# Changing a minibinder against the molybdopterin synthase sulfur carrier subunit

Target, the bacterial molybdopterin synthase sulfur carrier subunit: MLVNVKLYASFRTDRFAMESRHYPSETTIRDVVHELSLQEDELGTILVNSRRAGLHAHLADGDTLALFPVLSGG

Starting binder, 81 residues: DAELIKELIKDALEALIEDDVESAREAFRGIIKAAEGFPRFRKLAKKWRAKLNALPPDISRKEMAKGFLNLLEEVEEIEQQ

The two are predicted to dock like this:
Amino acid sequence: MLVNVKLYASFRTDRFAMESRHYPSETTIRDVVHELSLQEDELGTILVNSRRAGLHAHLADGDTLALFPVLSGG
Amino acid sequence: DAELIKELIKDALEALIEDDVESAREAFRGIIKAAEGFPRFRKLAKKWRAKLNALPPDISRKEMAKGFLNLLEEVEEIEQQ
């Protein structure tokens, strides 16, 4: 399946801003996060098609996955 | 259209992460202005302008981020009509 992955803020560094990527059926958001070498504790907001989603959710063909880092407390 | 407004909301959330509440406040004004340009979002934009004007000057980044996520839900509701 084809998923549009959008990375925000520091997640773009040494990666990409937006890329269409192929994944097997049954791929979860956690699988994508690990493939991108992102730490789960760095992850703030997850959106699939502009709606909140969790790490356990499965992706579907044509989904847009947006990943935001946690807000820094300062 | 709805896609433009949603993208601007996501940009505002990014501004909270990278910059500060003031940058995000300016992004919110941009979201409202864009929504005013589309008839089906004009009523929602008026609600959002009242919300912007009522924001506490000391609103936290976490509270503002929650607000932006609520804006996305409101756009989704209009889009499904």
């Amino acid at each position: 399946m084809l998923v549009n992955v959008k990375l925000y803020a520091s997640f773009r560094t040494d990666r990409f801003a937006m890329e269409s990527r192929h994944y097997p059926s049954e791929t979860t958001i956690r699988d994508v996060v690990h493939e991108l070498s992102l730490q789960e504790d760095e992850l703030g907001t997850i959106l699939v098609n502009s709606r909140r989603a969790g790490l356990h959710a499965h992706l579907a063909d044509g989904d847009t996955l947006a990943l935001f880092p946690v807000l820094s407390g300062g | 259209d709805a896609e433009l407004i949603k993208e601007l909301i996501k940009d505002a959330l990014e501004a909270l992460i990278e910059d500060d509440v003031e940058s995000a406040r300016e992004a919110f004004r941009g979201i409202i202005k864009a929504a005013e340009g589309f008839p089906r979002f004009r009523k929602l934009a008026k609600k959002w302008r009242a919300k912007l004007n009522a924001l506490p000057p000391d609103i936290s980044r976490k509270e503002m981020a929650k607000g932006f996520l609520n804006l996305l839900e409101e756009v989704e509701e209009i889009e499904q009509q």

The target site centred on strand residues Tyr8, Leu47 and Phe68, a largely hydrophobic surface. Target Ala9 and Arg12 flanked it, as did a polar loop carrying Ser50, Arg51 and Arg52, and the tail around Leu71. The binder met this site with helix 1, including Lys10, Leu13, Glu14 and Ile17, and helix 4, including Leu69, Leu72 and Glu76.

All structures and binding outcomes here were computed, not measured. Each variant was built on and compared with the current lead, initially the starting binder.

## p.Glu18His and p.Arg61Gln

The binder was modified through p.Glu18His and p.Arg61Gln, and its predicted affinity fell sharply. Binder Glu18 had rested against target Ala9, while binder Arg61 only grazed target Leu71 and Ser72. The variant could not be placed reliably on the target and was dropped. Those modest contacts did not explain so large a loss.

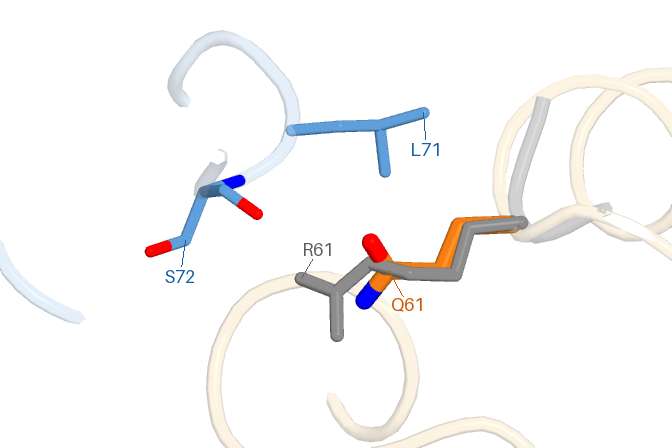
The p.Arg61Gln change near target Leu71 and Ser72, with the old side chain gray, the new one orange and target residues blue. In every panel, a dashed line is a polar contact in that particular model; the text follows the consensus of the predictions, so the two can differ.

## p.Leu13Phe and p.Glu76Arg

Introducing p.Leu13Phe and p.Glu76Arg kept predicted affinity about the same, so the current lead stood. Binder Phe13 touched target Thr45 and Phe68, as leucine had. Binder Arg76 replaced a salt bridge to target Arg51 with a close approach of like charges, but hydrogen-bonded to the target Asn49 backbone and touched Ser50. Binder Leu72 lost contact with target Leu47. Gains and losses may have cancelled.

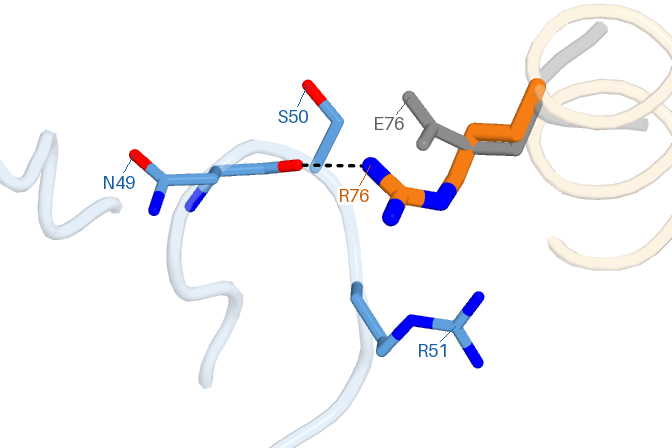
The p.Glu76Arg change beside target Asn49, Ser50 and Arg51.

## p.Lys10Tyr and p.Ala65Gln

With p.Lys10Tyr and p.Ala65Gln made, predicted recognition of the target improved, and this variant became the current lead. Binder Tyr10 lay against target Tyr8, Leu47, Ala66 and Phe68 and retained a hydrogen bond to Ser50. An aromatic ring tipped with a hydroxyl plausibly suited this hydrophobic patch with its polar rim.

Binder Gln65 hydrogen-bonded to target Thr45 and leaned on Leu71, which alanine had scarcely reached. Either change could have supplied the gain, which came despite losses that included the salt bridge from binder Glu7 to target Lys6.

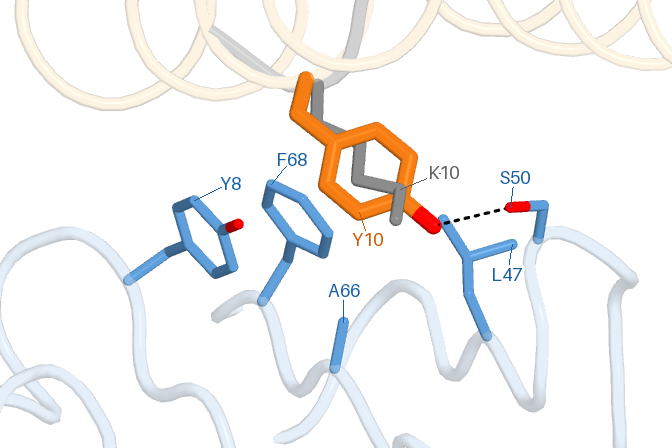
The p.Lys10Tyr change among target Tyr8, Leu47, Ser50, Ala66 and Phe68.

## p.Tyr10Glu and p.Leu72Tyr

When p.Tyr10Glu and p.Leu72Tyr were introduced, predicted binding declined steeply, and neither was kept. Binder Glu10 formed a salt bridge with target Lys6 and a hydrogen bond to Tyr8, but gave up Leu47, Ser50 and Ala66. Binder Tyr72 touched the same residues as leucine had, and binder Glu76 lost its salt bridge to target Arg51. Reduced hydrophobic coverage or extra bulk at position 72 could have contributed.

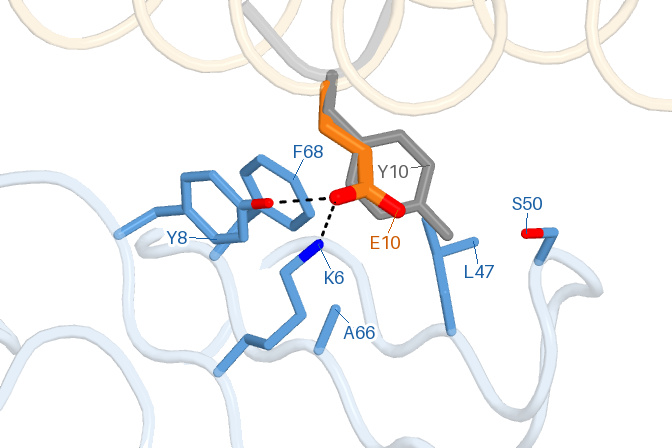
The p.Tyr10Glu change with target Lys6, Tyr8, Leu47, Ser50, Ala66 and Phe68.

## p.Glu14Arg, p.Ile17Arg and p.Glu18Tyr

The binder received p.Glu14Arg, p.Ile17Arg and p.Glu18Tyr, and its modelled affinity fell greatly. No dependable complex emerged, and the current lead stayed. Binder Glu14 had paired with target Arg12, and binder Ile17 had covered target Phe68 and Pro69. The arginines probably put positive charge beside both a like charge and a nonpolar surface, although their effects could not be separated from that of the new tyrosine.

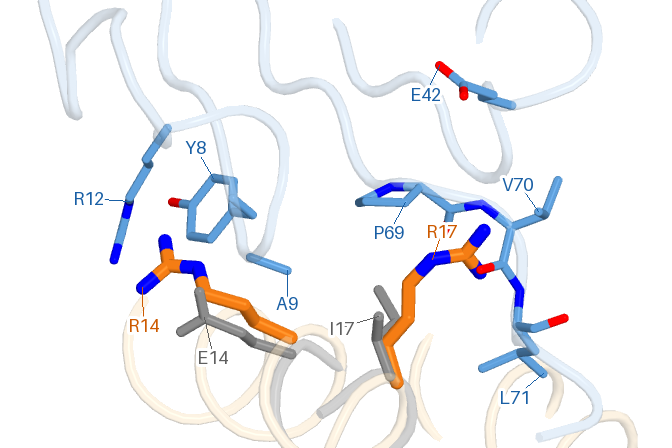
The p.Ile17Arg and p.Glu14Arg changes laid onto the earlier pose, near target Tyr8, Ala9, Arg12, Pro69 and Leu71.

## p.Glu14Asp and p.Leu69Pro

Introducing p.Glu14Asp and p.Leu69Pro lowered predicted affinity drastically. This variant also lacked a trustworthy placement and was discarded. The shorter aspartate might have struggled to reach target Arg12 and the Ala9 backbone. Proline, which lacks a backbone amide hydrogen, might have distorted helix 4 where binder Leu69 had met target Arg52.

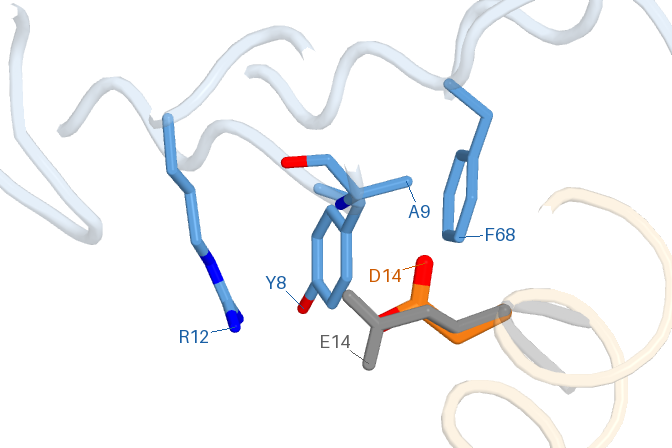
The p.Glu14Asp change laid onto the earlier pose, with target Tyr8, Ala9, Arg12 and Phe68.

## p.Tyr10Glu, p.Glu18Leu and p.Glu76Asn

Once p.Tyr10Glu, p.Glu18Leu and p.Glu76Asn were made, computed recognition improved, and all three entered the current lead. Binder Glu10 again paired with target Lys6, this time hydrogen-bonding to both Tyr8 and Ser50 and touching Leu47 and Phe68. Binder Leu18 gave target Ala9 a nonpolar neighbour. Binder Asn76 traded the salt bridge to target Arg51 for a hydrogen bond to the Ser50 backbone, while lying against Arg51.

Glu10 had now appeared in both a loss and a gain, suggesting that its companion changes mattered considerably.

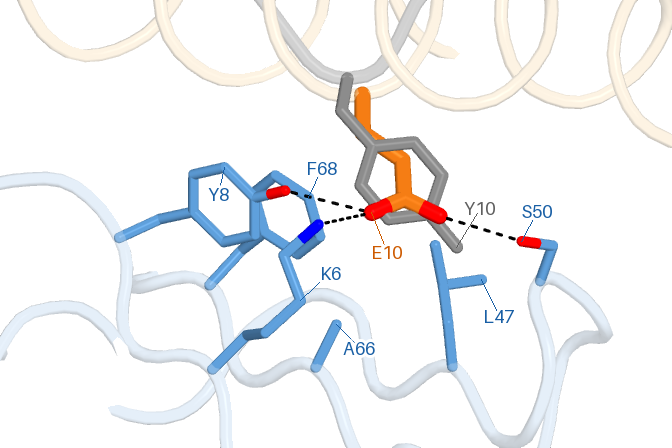
The p.Tyr10Glu change amid target Lys6, Tyr8, Leu47, Ser50, Ala66 and Phe68.

## p.Arg61Met, p.Asn76Gln and p.Gln80Trp

When p.Arg61Met, p.Asn76Gln and p.Gln80Trp were introduced, predicted binding declined, and the variant was set aside. Binder Met61 touched target Leu71 but lost arginine's hydrogen bond to the Ser72 backbone. Binder Gln76 bonded to the backbone of target Asn49 and Ser50, and binder Trp80 lay on target Arg51. These additions apparently did not offset the losses, which included contacts from binder Lys6 and Ile17 to target Ser50 and Ala9, respectively.

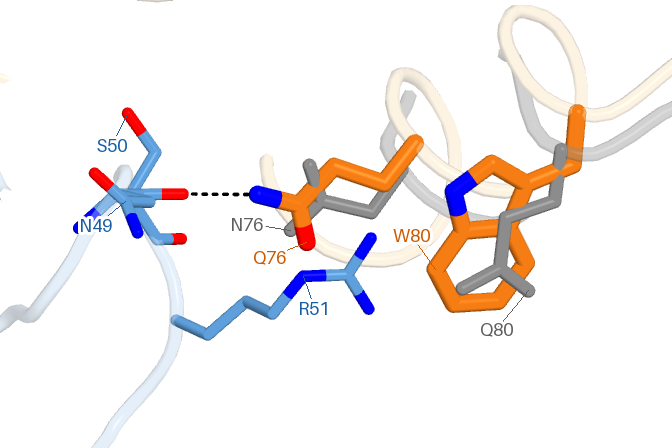
The p.Asn76Gln and p.Gln80Trp changes beside target Asn49, Ser50 and Arg51.

## p.Glu14Leu, p.Ile17Tyr and p.Arg61Leu

The binder was altered through p.Glu14Leu, p.Ile17Tyr and p.Arg61Leu, and its expected affinity fell far below that of the current lead, which remained. Binder Leu14 still touched target Tyr8 and Ala9, but could neither pair with Arg12 nor hydrogen-bond to the Ala9 backbone. Binder Leu61 lost the bond to target Ser72. Binder Tyr17 reached target Leu71 and bonded to the Pro69 backbone, but the missing polar contacts probably weighed more.

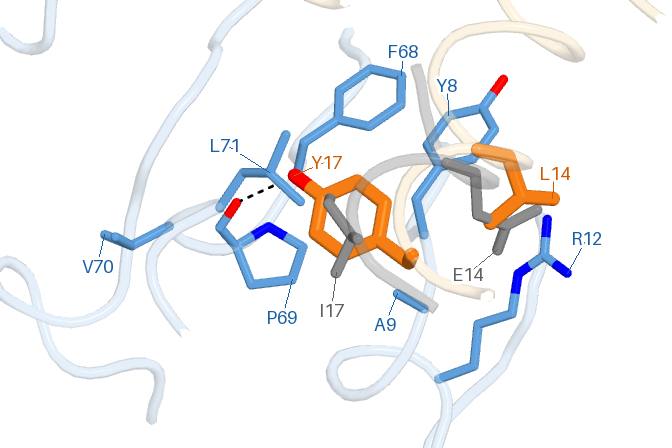
The p.Ile17Tyr and p.Glu14Leu changes with target Tyr8, Ala9, Arg12, Phe68, Pro69 and Leu71.

## p.Leu13Tyr and p.Gln80Ser

Introducing p.Leu13Tyr and p.Gln80Ser lowered modelled affinity sharply, and both were dropped. Binder Tyr13 stayed on target Phe68 and added a hydrogen bond to Thr45. Binder Ser80 lost only a glancing contact with target Arg51, and binder Ile17 left target Ala9. The contacts offered no clear explanation, although removing the tyrosine hydroxyl from water may have been costly.

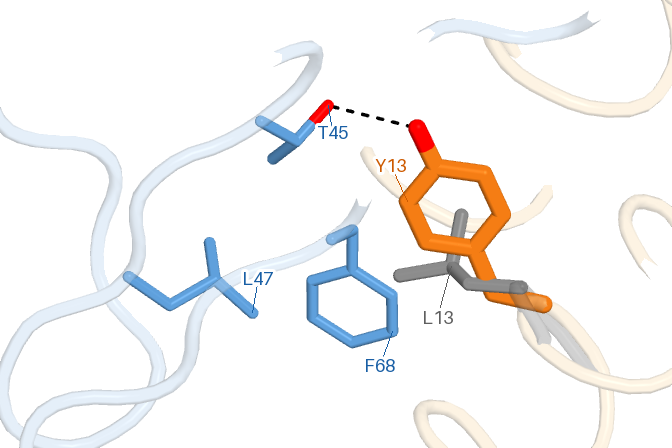
The p.Leu13Tyr change near target Thr45, Leu47 and Phe68.

## p.Leu13Met and p.Glu14Gln

With p.Leu13Met and p.Glu14Gln made, predicted recognition continued essentially unaltered, and the current lead was retained. Binder Met13 touched target Thr45 as well as Phe68. Binder Gln14 kept the bond to the target Ala9 backbone and met Arg12 through a hydrogen bond instead of a salt bridge. This suggested that reach and hydrogen bonding mattered more at position 14 than negative charge itself.

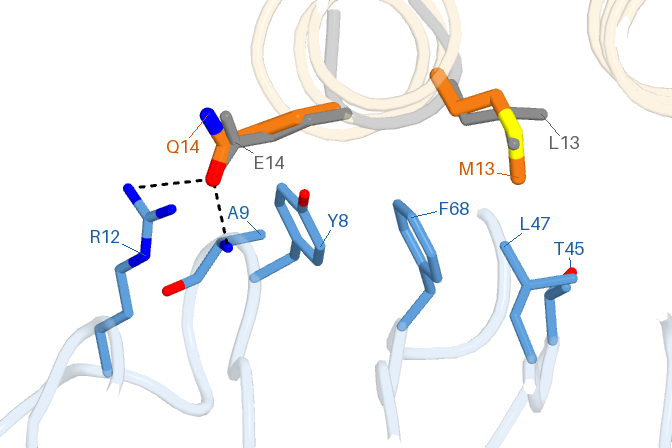
The p.Glu14Gln and p.Leu13Met changes with target Tyr8, Ala9, Arg12, Thr45, Leu47 and Phe68.

## p.Glu10Tyr and p.Ser23Ala

When p.Glu10Tyr and p.Ser23Ala were introduced, predicted binding improved, and both were carried forward. Binder Tyr10 surrendered the salt bridge to target Lys6 but covered Tyr8, Leu47, Ala66 and Phe68 and bonded to the Ser50 backbone. Binder Lys6 and Asn76 also gained hydrogen bonds to target Ser50.

Binder position 23, in helix 2, had no lasting target contact before or after. Tyrosine was therefore the likelier contributor, although alanine may have stabilised its helix.

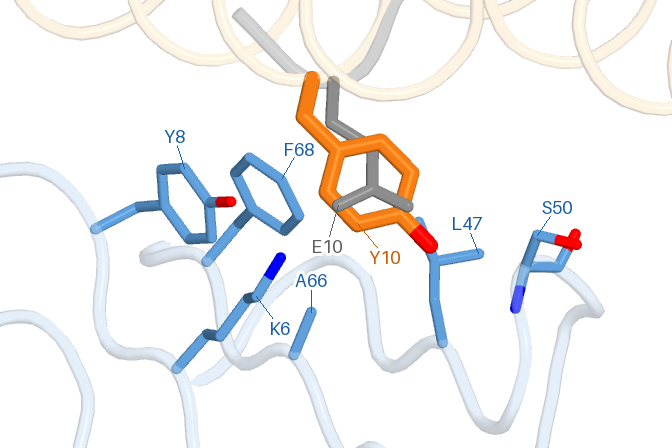
The p.Glu10Tyr change among target Lys6, Tyr8, Leu47, Ser50, Ala66 and Phe68.

## p.Trp48Phe, p.Gly67Ile and p.Glu77Arg

The binder was modified through p.Trp48Phe, p.Gly67Ile and p.Glu77Arg, and its computed affinity held roughly steady, so none was adopted. These positions in helices 3 and 4 made no persistent target contact with either side chain, which probably explained the tolerance. Elsewhere, binder Tyr10 settled against target Ser50, while binder Leu69 left target Arg52.

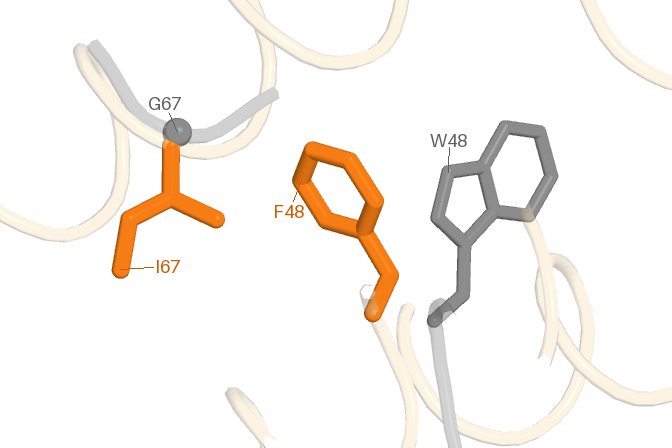
The p.Trp48Phe and p.Gly67Ile changes, with no target residue near enough to draw.

## p.Lys6Met and p.Gln65Leu

Introducing p.Lys6Met and p.Gln65Leu lowered predicted affinity, leaving the current lead in place. Binder Met6 still touched target Ser50, and binder Leu65 still touched target Leu71, but the hydrogen bonds to target Ser50 and Thr45 disappeared. One or both of these target hydroxyls seemed to prefer a polar partner.

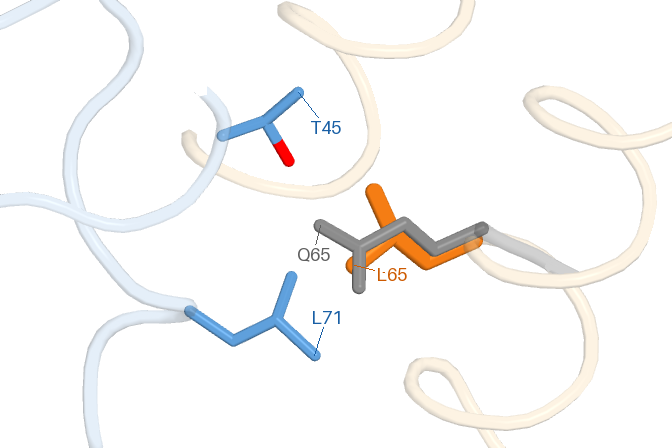
The p.Gln65Leu change beside target Thr45 and Leu71.

## p.Leu13Met and p.Arg61Lys

After p.Leu13Met and p.Arg61Lys were made, expected recognition stayed much the same, and neither was kept. Binder Met13 again added contact with target Thr45 without evident benefit. Binder Lys61 rested on target Leu71 instead of bonding to the Ser72 backbone, suggesting that this bond was dispensable, at least with a positive side chain retained.

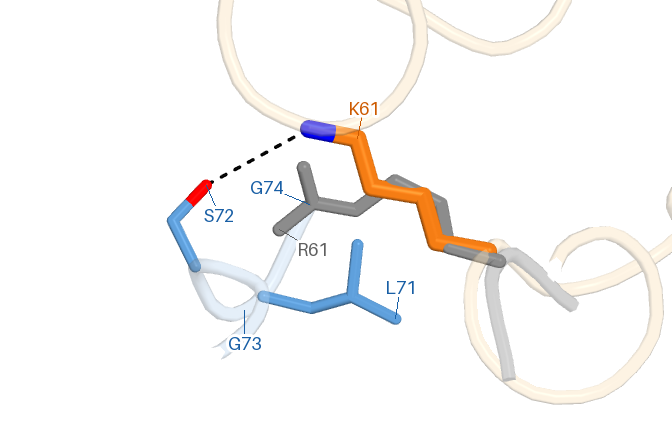
The p.Arg61Lys change near target Leu71, Ser72, Gly73 and Gly74.

## p.Tyr10Leu and p.Gln65Ala

When p.Tyr10Leu and p.Gln65Ala were introduced, modelled binding declined, and the current lead stood. Binder Leu10 kept target Tyr8, Leu47 and Phe68 but lost Ala66 and the Ser50 bond. Binder Ala65 could not bond to target Thr45 and only brushed Leu71. Hydrogen bonds from binder Lys6, Arg61 and Asn76 were also lost, so the smaller side chains may have loosened the wider interface.

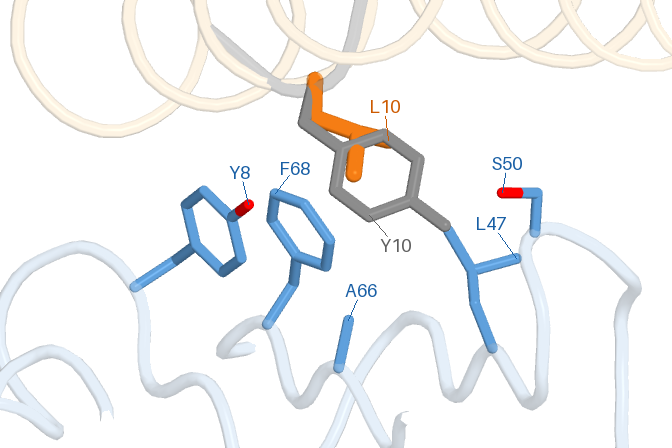
The p.Tyr10Leu change with target Tyr8, Leu47, Ser50, Ala66 and Phe68.

## p.Leu13Pro, p.Leu16Met and p.Gln65Leu

The binder received p.Leu13Pro, p.Leu16Met and p.Gln65Leu, and its predicted affinity fell steeply. The variant had no reliable bound arrangement and was discarded. Proline probably disrupted helix 1 where binder Leu13 had met target Phe68, and binder Leu65 could not hydrogen-bond to target Thr45. Binder Leu16 had only skimmed target Leu71, leaving methionine's role unclear.

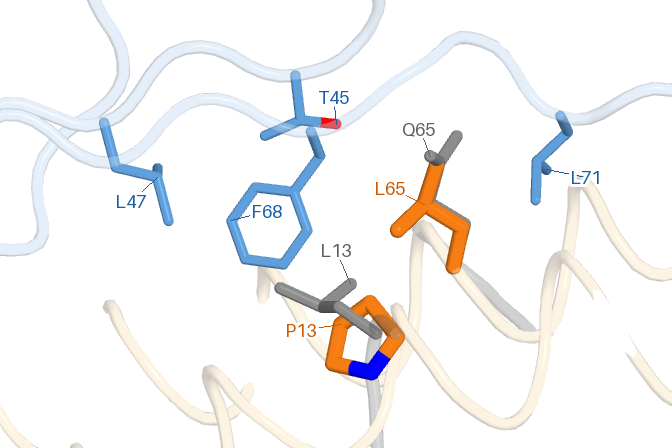
The p.Gln65Leu and p.Leu13Pro changes laid onto the earlier pose, with target Thr45, Leu47, Phe68 and Leu71.

## The final design and what the predictions favored

The best design overall came from the p.Glu10Tyr and p.Ser23Ala variant: DAELIKELIYDALEALILDDVEAAREAFRGIIKAAEGFPRFRKLAKKWRAKLNALPPDISRKEMQKGFLNLLEEVNEIEQQ

It differed from the start by p.Lys10Tyr, p.Glu18Leu, p.Ser23Ala, p.Ala65Gln and p.Glu76Asn. Its predicted binding was far better, and its interface was modelled with confidence.

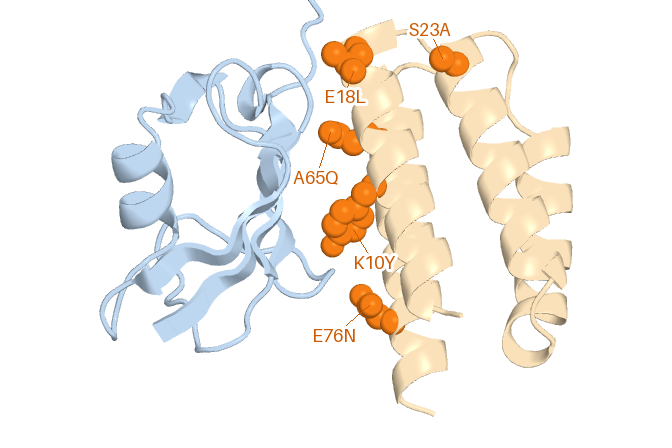
The final complex, with the target pale blue, the binder pale orange and side chains that differ from the start as orange spheres.

On helix 1, the predictions favored tyrosine at binder position 10, covering target Tyr8, Leu47, Ala66 and Phe68 while bonding to Ser50. Nonpolar side chains at binder positions 13, 17 and 18 extended that coverage across target Phe68, Pro69 and Ala9. Binder position 14 suited glutamate or glutamine, long and polar enough to engage both target Arg12 and the Ala9 backbone.

Around the rim, the predictions favored hydrogen-bonding partners: binder Gln65 for target Thr45, and binder Lys6 and Asn76 for target Ser50. Arginine or lysine served at binder position 61, while binder Leu69 and Leu72 rested on target Arg52 and Leu47.

The predictions disfavored variants with proline in an interface helix, arginine at positions 14 and 17, or nonpolar replacements for the hydrogen-bonding residues. Tyrosine at binder position 13, 17 or 72 also accompanied large predicted losses. Because every variant combined changes, these preferences for individual positions remained inferences.